Changing a nanobody against a NIPSNAP domain-containing protein

The target is a NIPSNAP domain-containing protein from Chloroflexota, and the sequence used may be just one domain of it. Its site combines a helical surface rich in aromatic side chains with a neighboring strand.

Target sequence: MIVERLVFTAKFGQGDTVVTAFKEWQERFNARFGLSARLLVDVTGPMFTVVVENEYRDMAHMAEVGARERAFFAEPEFQQWFARWSNAVEQGARELYEVVA

Starting nanobody: QVQLVESGGGLVQAGGSLRLSCAASGRTSIIQAMGWFRQAPGKEREFVAAIGLRGGRTYYADSVKGRFTISRDNAKNTVYLQMNSLKPEDTAVYYCAAEKIDLGYLDFEGLYHYWGQGTQVTVSS

In silico complex, binder last:
């Protein structure tokens, strides 16, 4: 099982903007890709941290979903959604983990 | 807050080589990836190459694989595009782009927040 973590540092006071955008789109991602994201924010640690976690059966499953996501990312609807929240982010990156237990 | 300046464009004969540079300034610490896009007259802008600044993974469009090489110099906040075996079809304005959010899809121009003004590359037959 592969865990994908999208880790964002939001601009000061803008964490809610990022959380709201991903909550708004959770069902679209589930319907299109079968993804059930968990949304996490800091309780302690670096302030204004937002994490979006997804699970895949394996790397092949992730690659299959990724191919379908590329077609979706080219759509104007996705581009508009991305623009609405990405300006509230200082930086972000994708992390991949394998579940070993 | 991030500025990108391209250089190294010009006129070159088919089969020749050219090296483009993209210097980043401003808040460069937030940059997660950098890439090159190009636009020929009458065509849509297309992906050429990108490099992820975490781990240095490189990505190329099929049309340039084996001919173009993207690289970086972290000390100068500069990314290079070495273009070899140039063809007339490579004639375009080349744009440097940078991204603060690396989702692993570096070939989609809509995900890039920062853009240079472009540099002209002309390949004569």
């Amino acid at each position: 099982m592969i865990v994908e973590r999208l880790v964002f540092t939001a601009k000061f006071g803008q964490g809610d903007t990022v959380v709201t955008a991903f909550k708004e789109w959770q069902e679209r991602f589930n319907a299109r890709f079968g993804l059930s994201a968990r949304l996490l924010v800091d309780v302690t640690g670096p302030m204004f941290t937002v994490v979006v976690e997804n699970e895949y059966r394996d790397m092949a499953h992730m690659a299959e979903v990724g191919a379908r996501e590329r077609a979706f990312f080219a759509e104007p609807e996705f581009q508009q959604w991305f623009a609405r929240w990405s300006n509230a982010v200082e930086q972000g990156a994708r992390e991949l983990y394998e579940v070993v237990a | 807050q991030v500025q990108l300046v391209e250089s190294g464009g010009g006129l070159v004969q088919a089969g020749g080589s050219l090296r483009l540079s993209c210097a980043a300034s401003g808040r460069t610490s937030i940059i997660q990836a950098m890439g090159w896009f190009r636009q020929a007259p009458g065509k849509e802008r297309e992906f050429v190459a990108a490099i992820g600044l975490r781990g240095g993974r490189t990505y190329y469009a099929d049309s340039v694989k084996g001919r173009f090489t993207i690289s970086r110099d972290n000390a100068k906040n500069t990314v290079y595009l070495q273009m070899n075996s140039l063809k007339p079809e490579d004639t375009a304005v080349y744009y440097c782009a940078a991204e603060k959010i690396d989702l692993g899809y570096l070939d989609f121009e809509g995900l890039y927040h920062y853009w240079g003004q472009g540099t002209q590359v002309t390949v004569s037959s």

Numbering is sequential along each chain and follows no antibody scheme. All structures here were modelled, and their effects on binding were computed rather than measured.

At the start, the binder's CDR3 ran along the target strand at G92 and R94 and spread over the helices, while CDR1 and CDR2 reached target E90, Q91 and A93. Each trial was built on the best design so far, the parent, and compared with it.

Trial 1 made L103S and L111N in CDR3. The thing to know about this pair is that it was predicted to weaken the interaction greatly. L103 had packed against target L6, F8 and F82, and L111 against target F78 and F82. The variant could not be placed reliably, probably because small polar side chains cover such a greasy surface poorly.

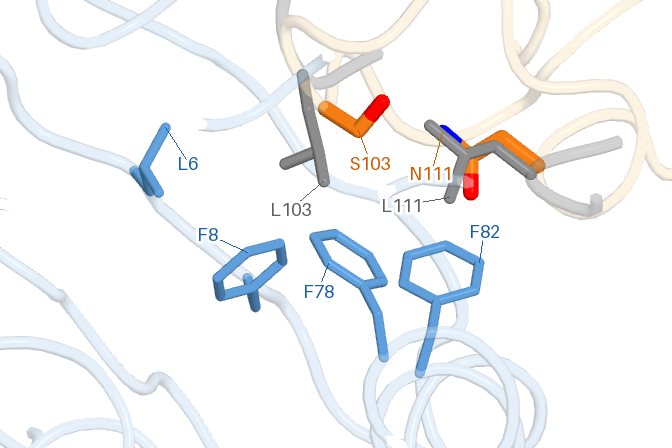
L103S and L111N with target L6, F8, F78 and F82, showing old side chains in gray, new ones in orange and target residues in blue. Only one of the repeated predictions is pictured each time, with dashes for its possible hydrogen bonds; a bond that most other predictions lack is treated as absent in the text.

Trial 2 combined R54I in CDR2 with D102V in CDR3. Under these changes, predicted binding was far worse. R54 had rested on target A93, and the backbone of D102 had hydrogen bonded to target G92 and R94. Valine can make the same backbone bonds in principle, and with no dependable model of the complex, the cause stayed unclear.

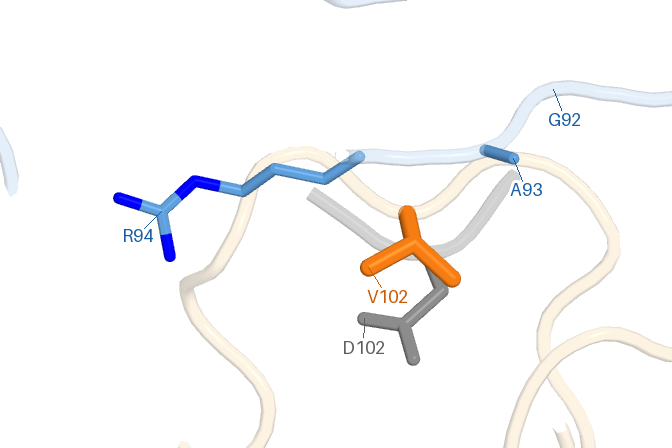
D102V with target G92, A93 and R94.

Trial 3 made Y105H and D107E in CDR3. The pair was predicted to be favorable for binding. Histidine kept the tyrosine's packing on target G66, E69, R70 and F73 and its hydrogen bond to E69, so a smaller polar ring sufficed. D107 had formed a salt bridge with target R70, whereas the longer glutamate packed against it. Binder L103 gained target F73, while binder I101 lost target F8. Neither change can be credited alone, and both were carried into the new parent.

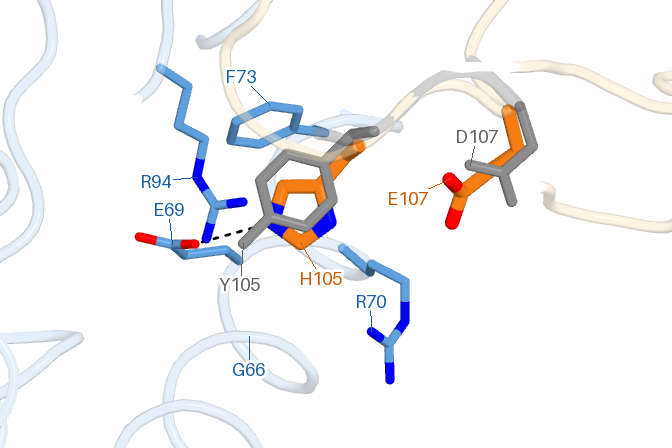
Y105H and D107E with target G66, E69, R70, F73 and R94.

Trial 4 put S29I and I30P in CDR1 and F108P in CDR3. In the modelled complex, this was a strongly affinity-reducing set. S29 and I30 had only grazed the target near Q91, but F108 had lain across target R70, F73 and A74. No convincing binding position emerged. Losing that ring may have mattered, as may the constraints proline puts on each loop.

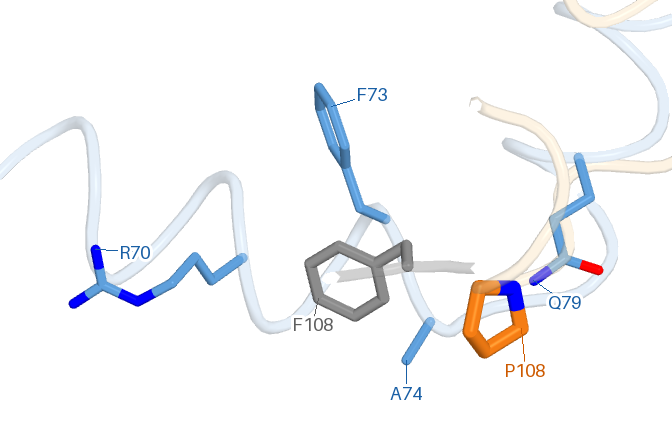
F108P with target R70, F73, A74 and Q79, the variant overlaid on the parent's pose.

Trial 5 made G52L and L53R in CDR2 and G110N in CDR3. The thing to know about this set is that it was predicted to strengthen the interaction. Positions 52 and 53 had no consistent target contact before or after. G110 had only brushed target F82, whereas asparagine packed on target Q79 and hydrogen bonded to it. That amide pairing is the likeliest explanation, though CDR2 could have helped indirectly. All three changes joined the parent.

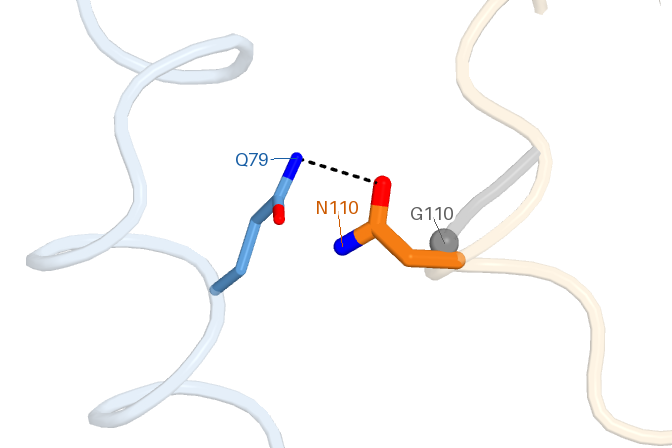
G110N with target Q79.

Trial 6 tried F108W and L111M in CDR3. Under this pair, computed binding was much worse. F108 had covered target R70, F73 and A74, but tryptophan kept only F73. Methionine preserved the leucine's contacts with target F73, F78 and F82. Binder L103 also lost target F73, and binder H113 lost its hydrogen bond to target S86. The bulkier ring may have unsettled the loop.

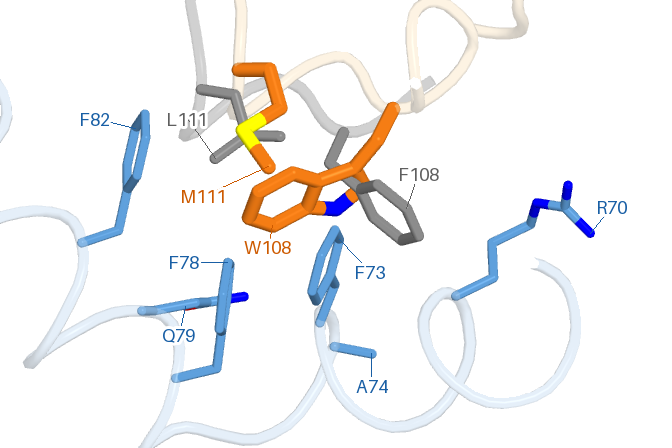
F108W and L111M with target R70, F73, A74, F78, Q79 and F82.

Trial 7 made Q32R in CDR1 and I101R in CDR3. The pair was predicted to be very unfavorable for binding. Q32 had hydrogen bonded to target Q91 and packed on G92 and A93, while I101 had nestled against target F82, W85, S86 and V89. The variant had no trustworthy pose. A long, charged arginine would plausibly fit that largely hydrophobic pocket badly.

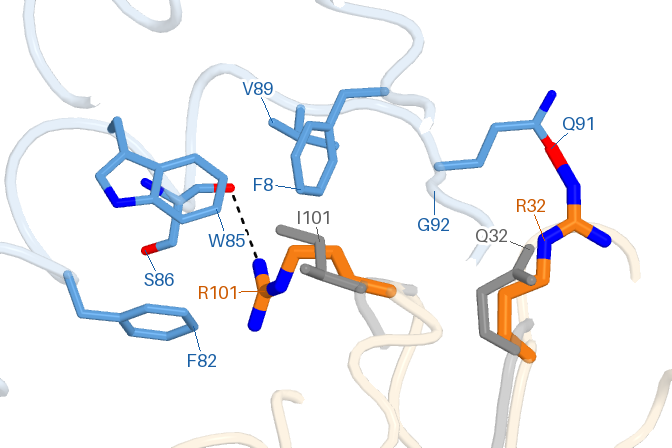
I101R and Q32R with target F8, F82, W85, S86, V89, Q91 and G92.

Trial 8 made I101V and D102N in CDR3. For the modelled complex, this was a sharply affinity-reducing pair. I101 had occupied the pocket by target W85, and D102 had paired with the target's G92 backbone and packed on R94. The variant could not be positioned with confidence. Valine gives up a carbon and asparagine a charge, and either modest loss might have been responsible.

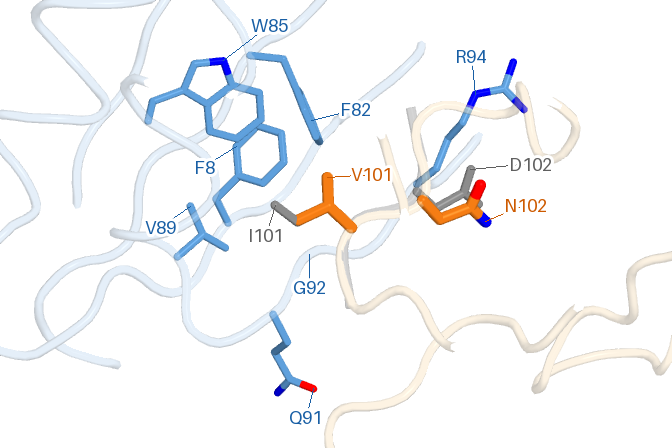
I101V and D102N with target F8, F82, W85, V89, Q91, G92 and R94.

Trial 9 paired Q32N with I101M. The thing to know here is that the interaction was predicted to weaken. The shorter asparagine lost the glutamine's hold on target Q91, G92 and A93. Methionine stayed in the pocket, trading target S86 for F8. Binder D102 exchanged its backbone bond to target G92 for one to R94 and picked up A93. Binder R54 lost the salt bridge it made with target E95 in the parent, and binder K100 its bond to target S86. The fit along the strand seems to have slipped.

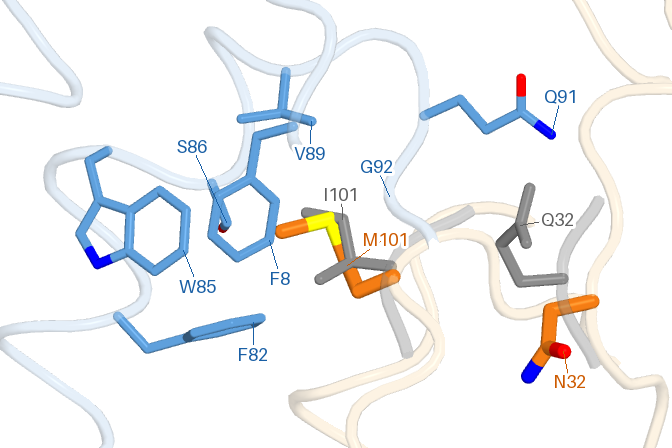
I101M and Q32N with target F8, F82, W85, S86, V89, Q91 and G92.

Trial 10 combined R54K, D102Y and H113L. Under these changes, expected binding was worse. Tyrosine retained the aspartate's contacts with target G92 and R94. Lysine, despite its charge, did not keep the salt bridge to target E95, and leucine lost the histidine's packing on target F82 and hydrogen bond to S86. Binder K100 also let go of target S86. These lost polar links probably contributed.

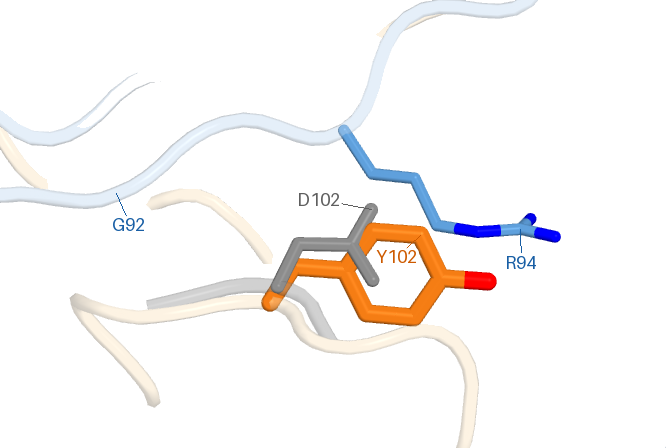
D102Y with target G92 and R94.

Trial 11 made D102L, E107D and F108L in CDR3. The set was predicted to be highly unfavorable for binding. The nanobody shifted, and none of the new residues held a steady contact. Gone were the contacts of D102 with the target strand, the packing and salt bridge of the parent's E107 with target R70, and the packing of F108 on the helix. Binder Q32 and R54 lost contacts too. Disturbing strand and helix contacts together may have let the binder move.

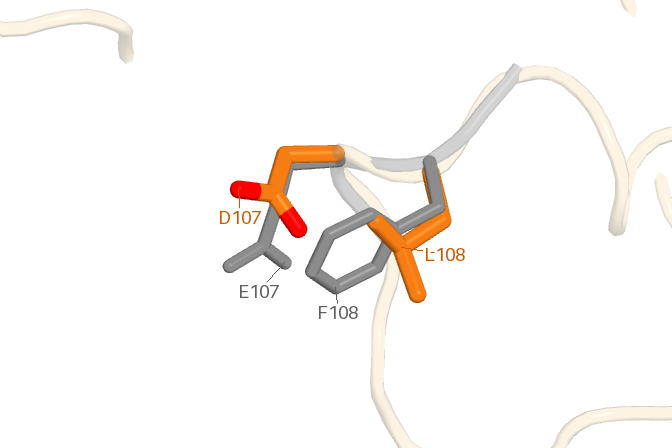
F108L and E107D, with the parent overlaid on the new pose and no target residue near enough to draw.

Trial 12 made D102F, H105F and F108L. In the computed complex, this was an affinity-reducing set. F102 preserved the contacts with target G92 and R94. F105 packed as histidine had but could not hydrogen bond to target E69, and L108 kept target R70 and F73 but missed A74. Binder L111 lost target F73, while binder N110 gained a bond to its backbone. That gain apparently did not offset the losses.

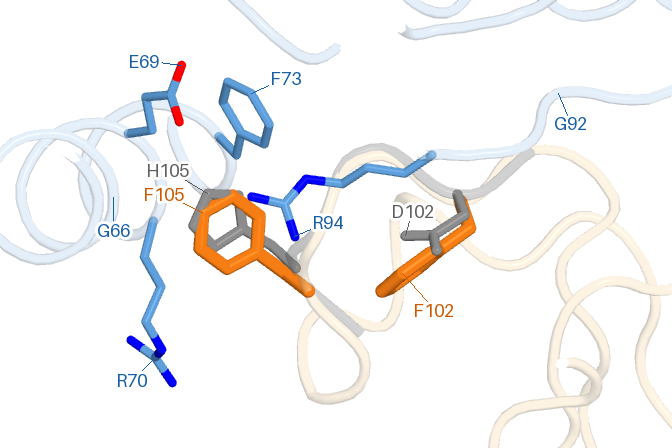
H105F and D102F with target G66, E69, R70, F73, G92 and R94.

Trial 13 made D102T, G104L and H105M in CDR3. The thing to know about this set is that it was predicted to weaken the interaction severely. D102 and, faintly, G104 had touched target R94, and H105 had bonded to target E69. No reliable complex was obtained. Methionine lacks the polar ring, and replacing glycine may have hindered the loop's bend.

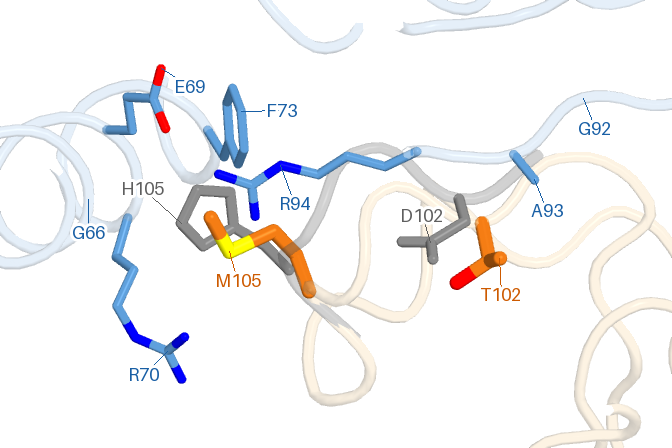
H105M and D102T with target G66, E69, R70, F73, G92, A93 and R94.

Trial 14 paired D102L with H105F. Under these changes, modelled binding was far worse. The variant had no credible pose, having given up the acid beside target R94 and the hydrogen bond donor for target E69. F105 had been accommodated in trial 12, which casts some suspicion on L102, although those designs also differed at position 108.

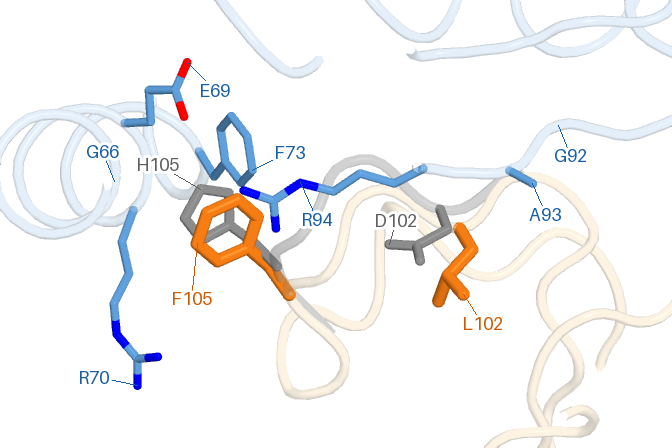
H105F and D102L with target G66, E69, R70, F73, G92, A93 and R94.

Trial 15 made I30L and D102T. The pair was predicted to be very unfavorable for binding. Leucine skimmed target E90 and Q91 as isoleucine had. Threonine kept the backbone bond to target G92 but lost the packing on R94. Binder E107 stopped packing on target R70, and binder I101 gained target Q91. These small shifts hardly explain so large a drop.

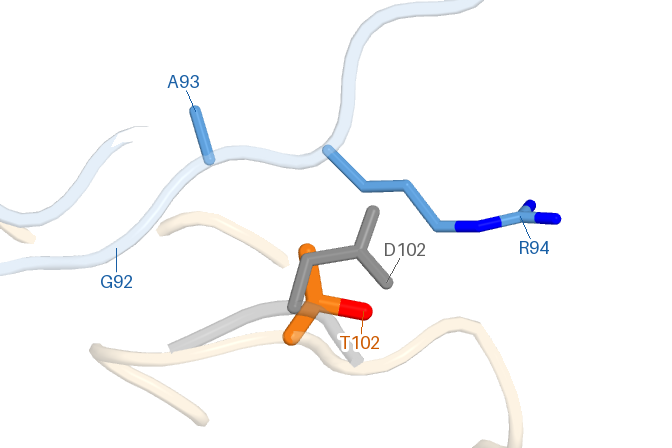
D102T with target G92, A93 and R94.

Trial 16 combined I30L, Q32V and I101N. For the predicted complex, this was a heavily affinity-reducing set. I30 had been peripheral, but Q32 had bonded to target Q91 and I101 had packed by target W85. The model found no convincing placement, perhaps because valine cannot make that side-chain bond and asparagine is too polar for the pocket.

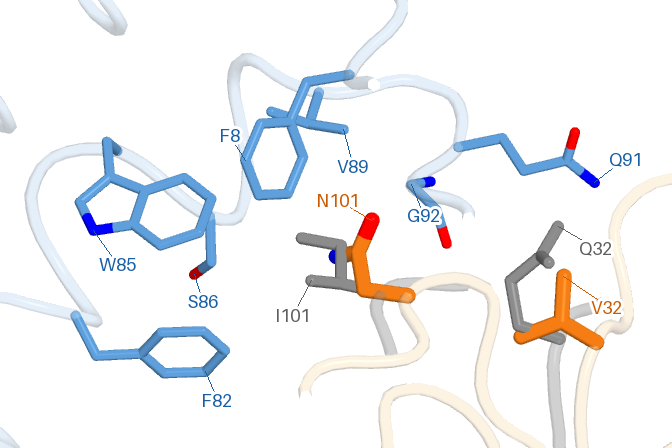
I101N and Q32V with target F8, F82, W85, S86, V89, Q91 and G92.

The best design overall came from trial 5 and carried G52L, L53R, Y105H, D107E and G110N. Its predicted binding was far better than the start's, with moderate confidence in the modelled interface.

Final nanobody: QVQLVESGGGLVQAGGSLRLSCAASGRTSIIQAMGWFRQAPGKEREFVAAILRRGGRTYYADSVKGRFTISRDNAKNTVYLQMNSLKPEDTAVYYCAAEKIDLGHLEFENLYHYWGQGTQVTVSS

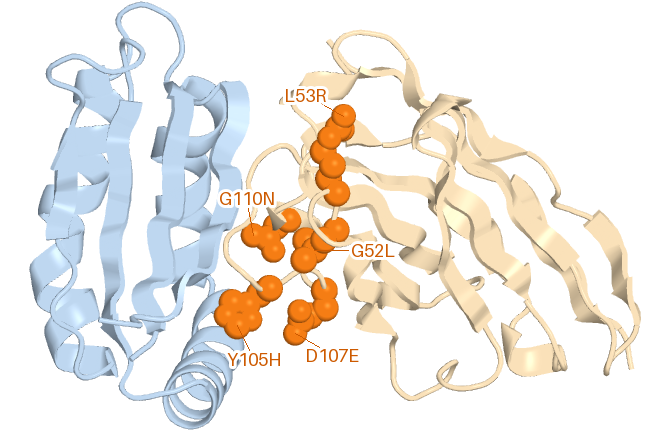
The final complex, with the target in pale blue, the binder in pale orange and side chains differing from the start as orange spheres.

The predictions favor a binder whose CDR3 pairs with the target strand while covering the aromatic surface beside it. The pairing ran from the backbones of binder K100 and D102 to target G92. Hydrophobic cover came from binder I101 by target W85, L103 and L111 around target F73 and F82, and F108 over target R70, F73 and A74.

Around that core, the models favor polar partners: a hydrogen-bonding ring at binder position 105 for target E69, glutamate at 107 for R70, asparagine at 110 for Q79 and histidine at 113 for S86. Binder R27, Q32 and R54 met target E90, Q91 and E95, respectively.

The predictions argue against polar or charged side chains at 101, 103 and 111, against resizing F108, and against replacing Q32 or D102. Every variant that changed D102 fell behind, those with aromatic replacements least. Since changes always came in groups, these preferences remain inferences for any single position.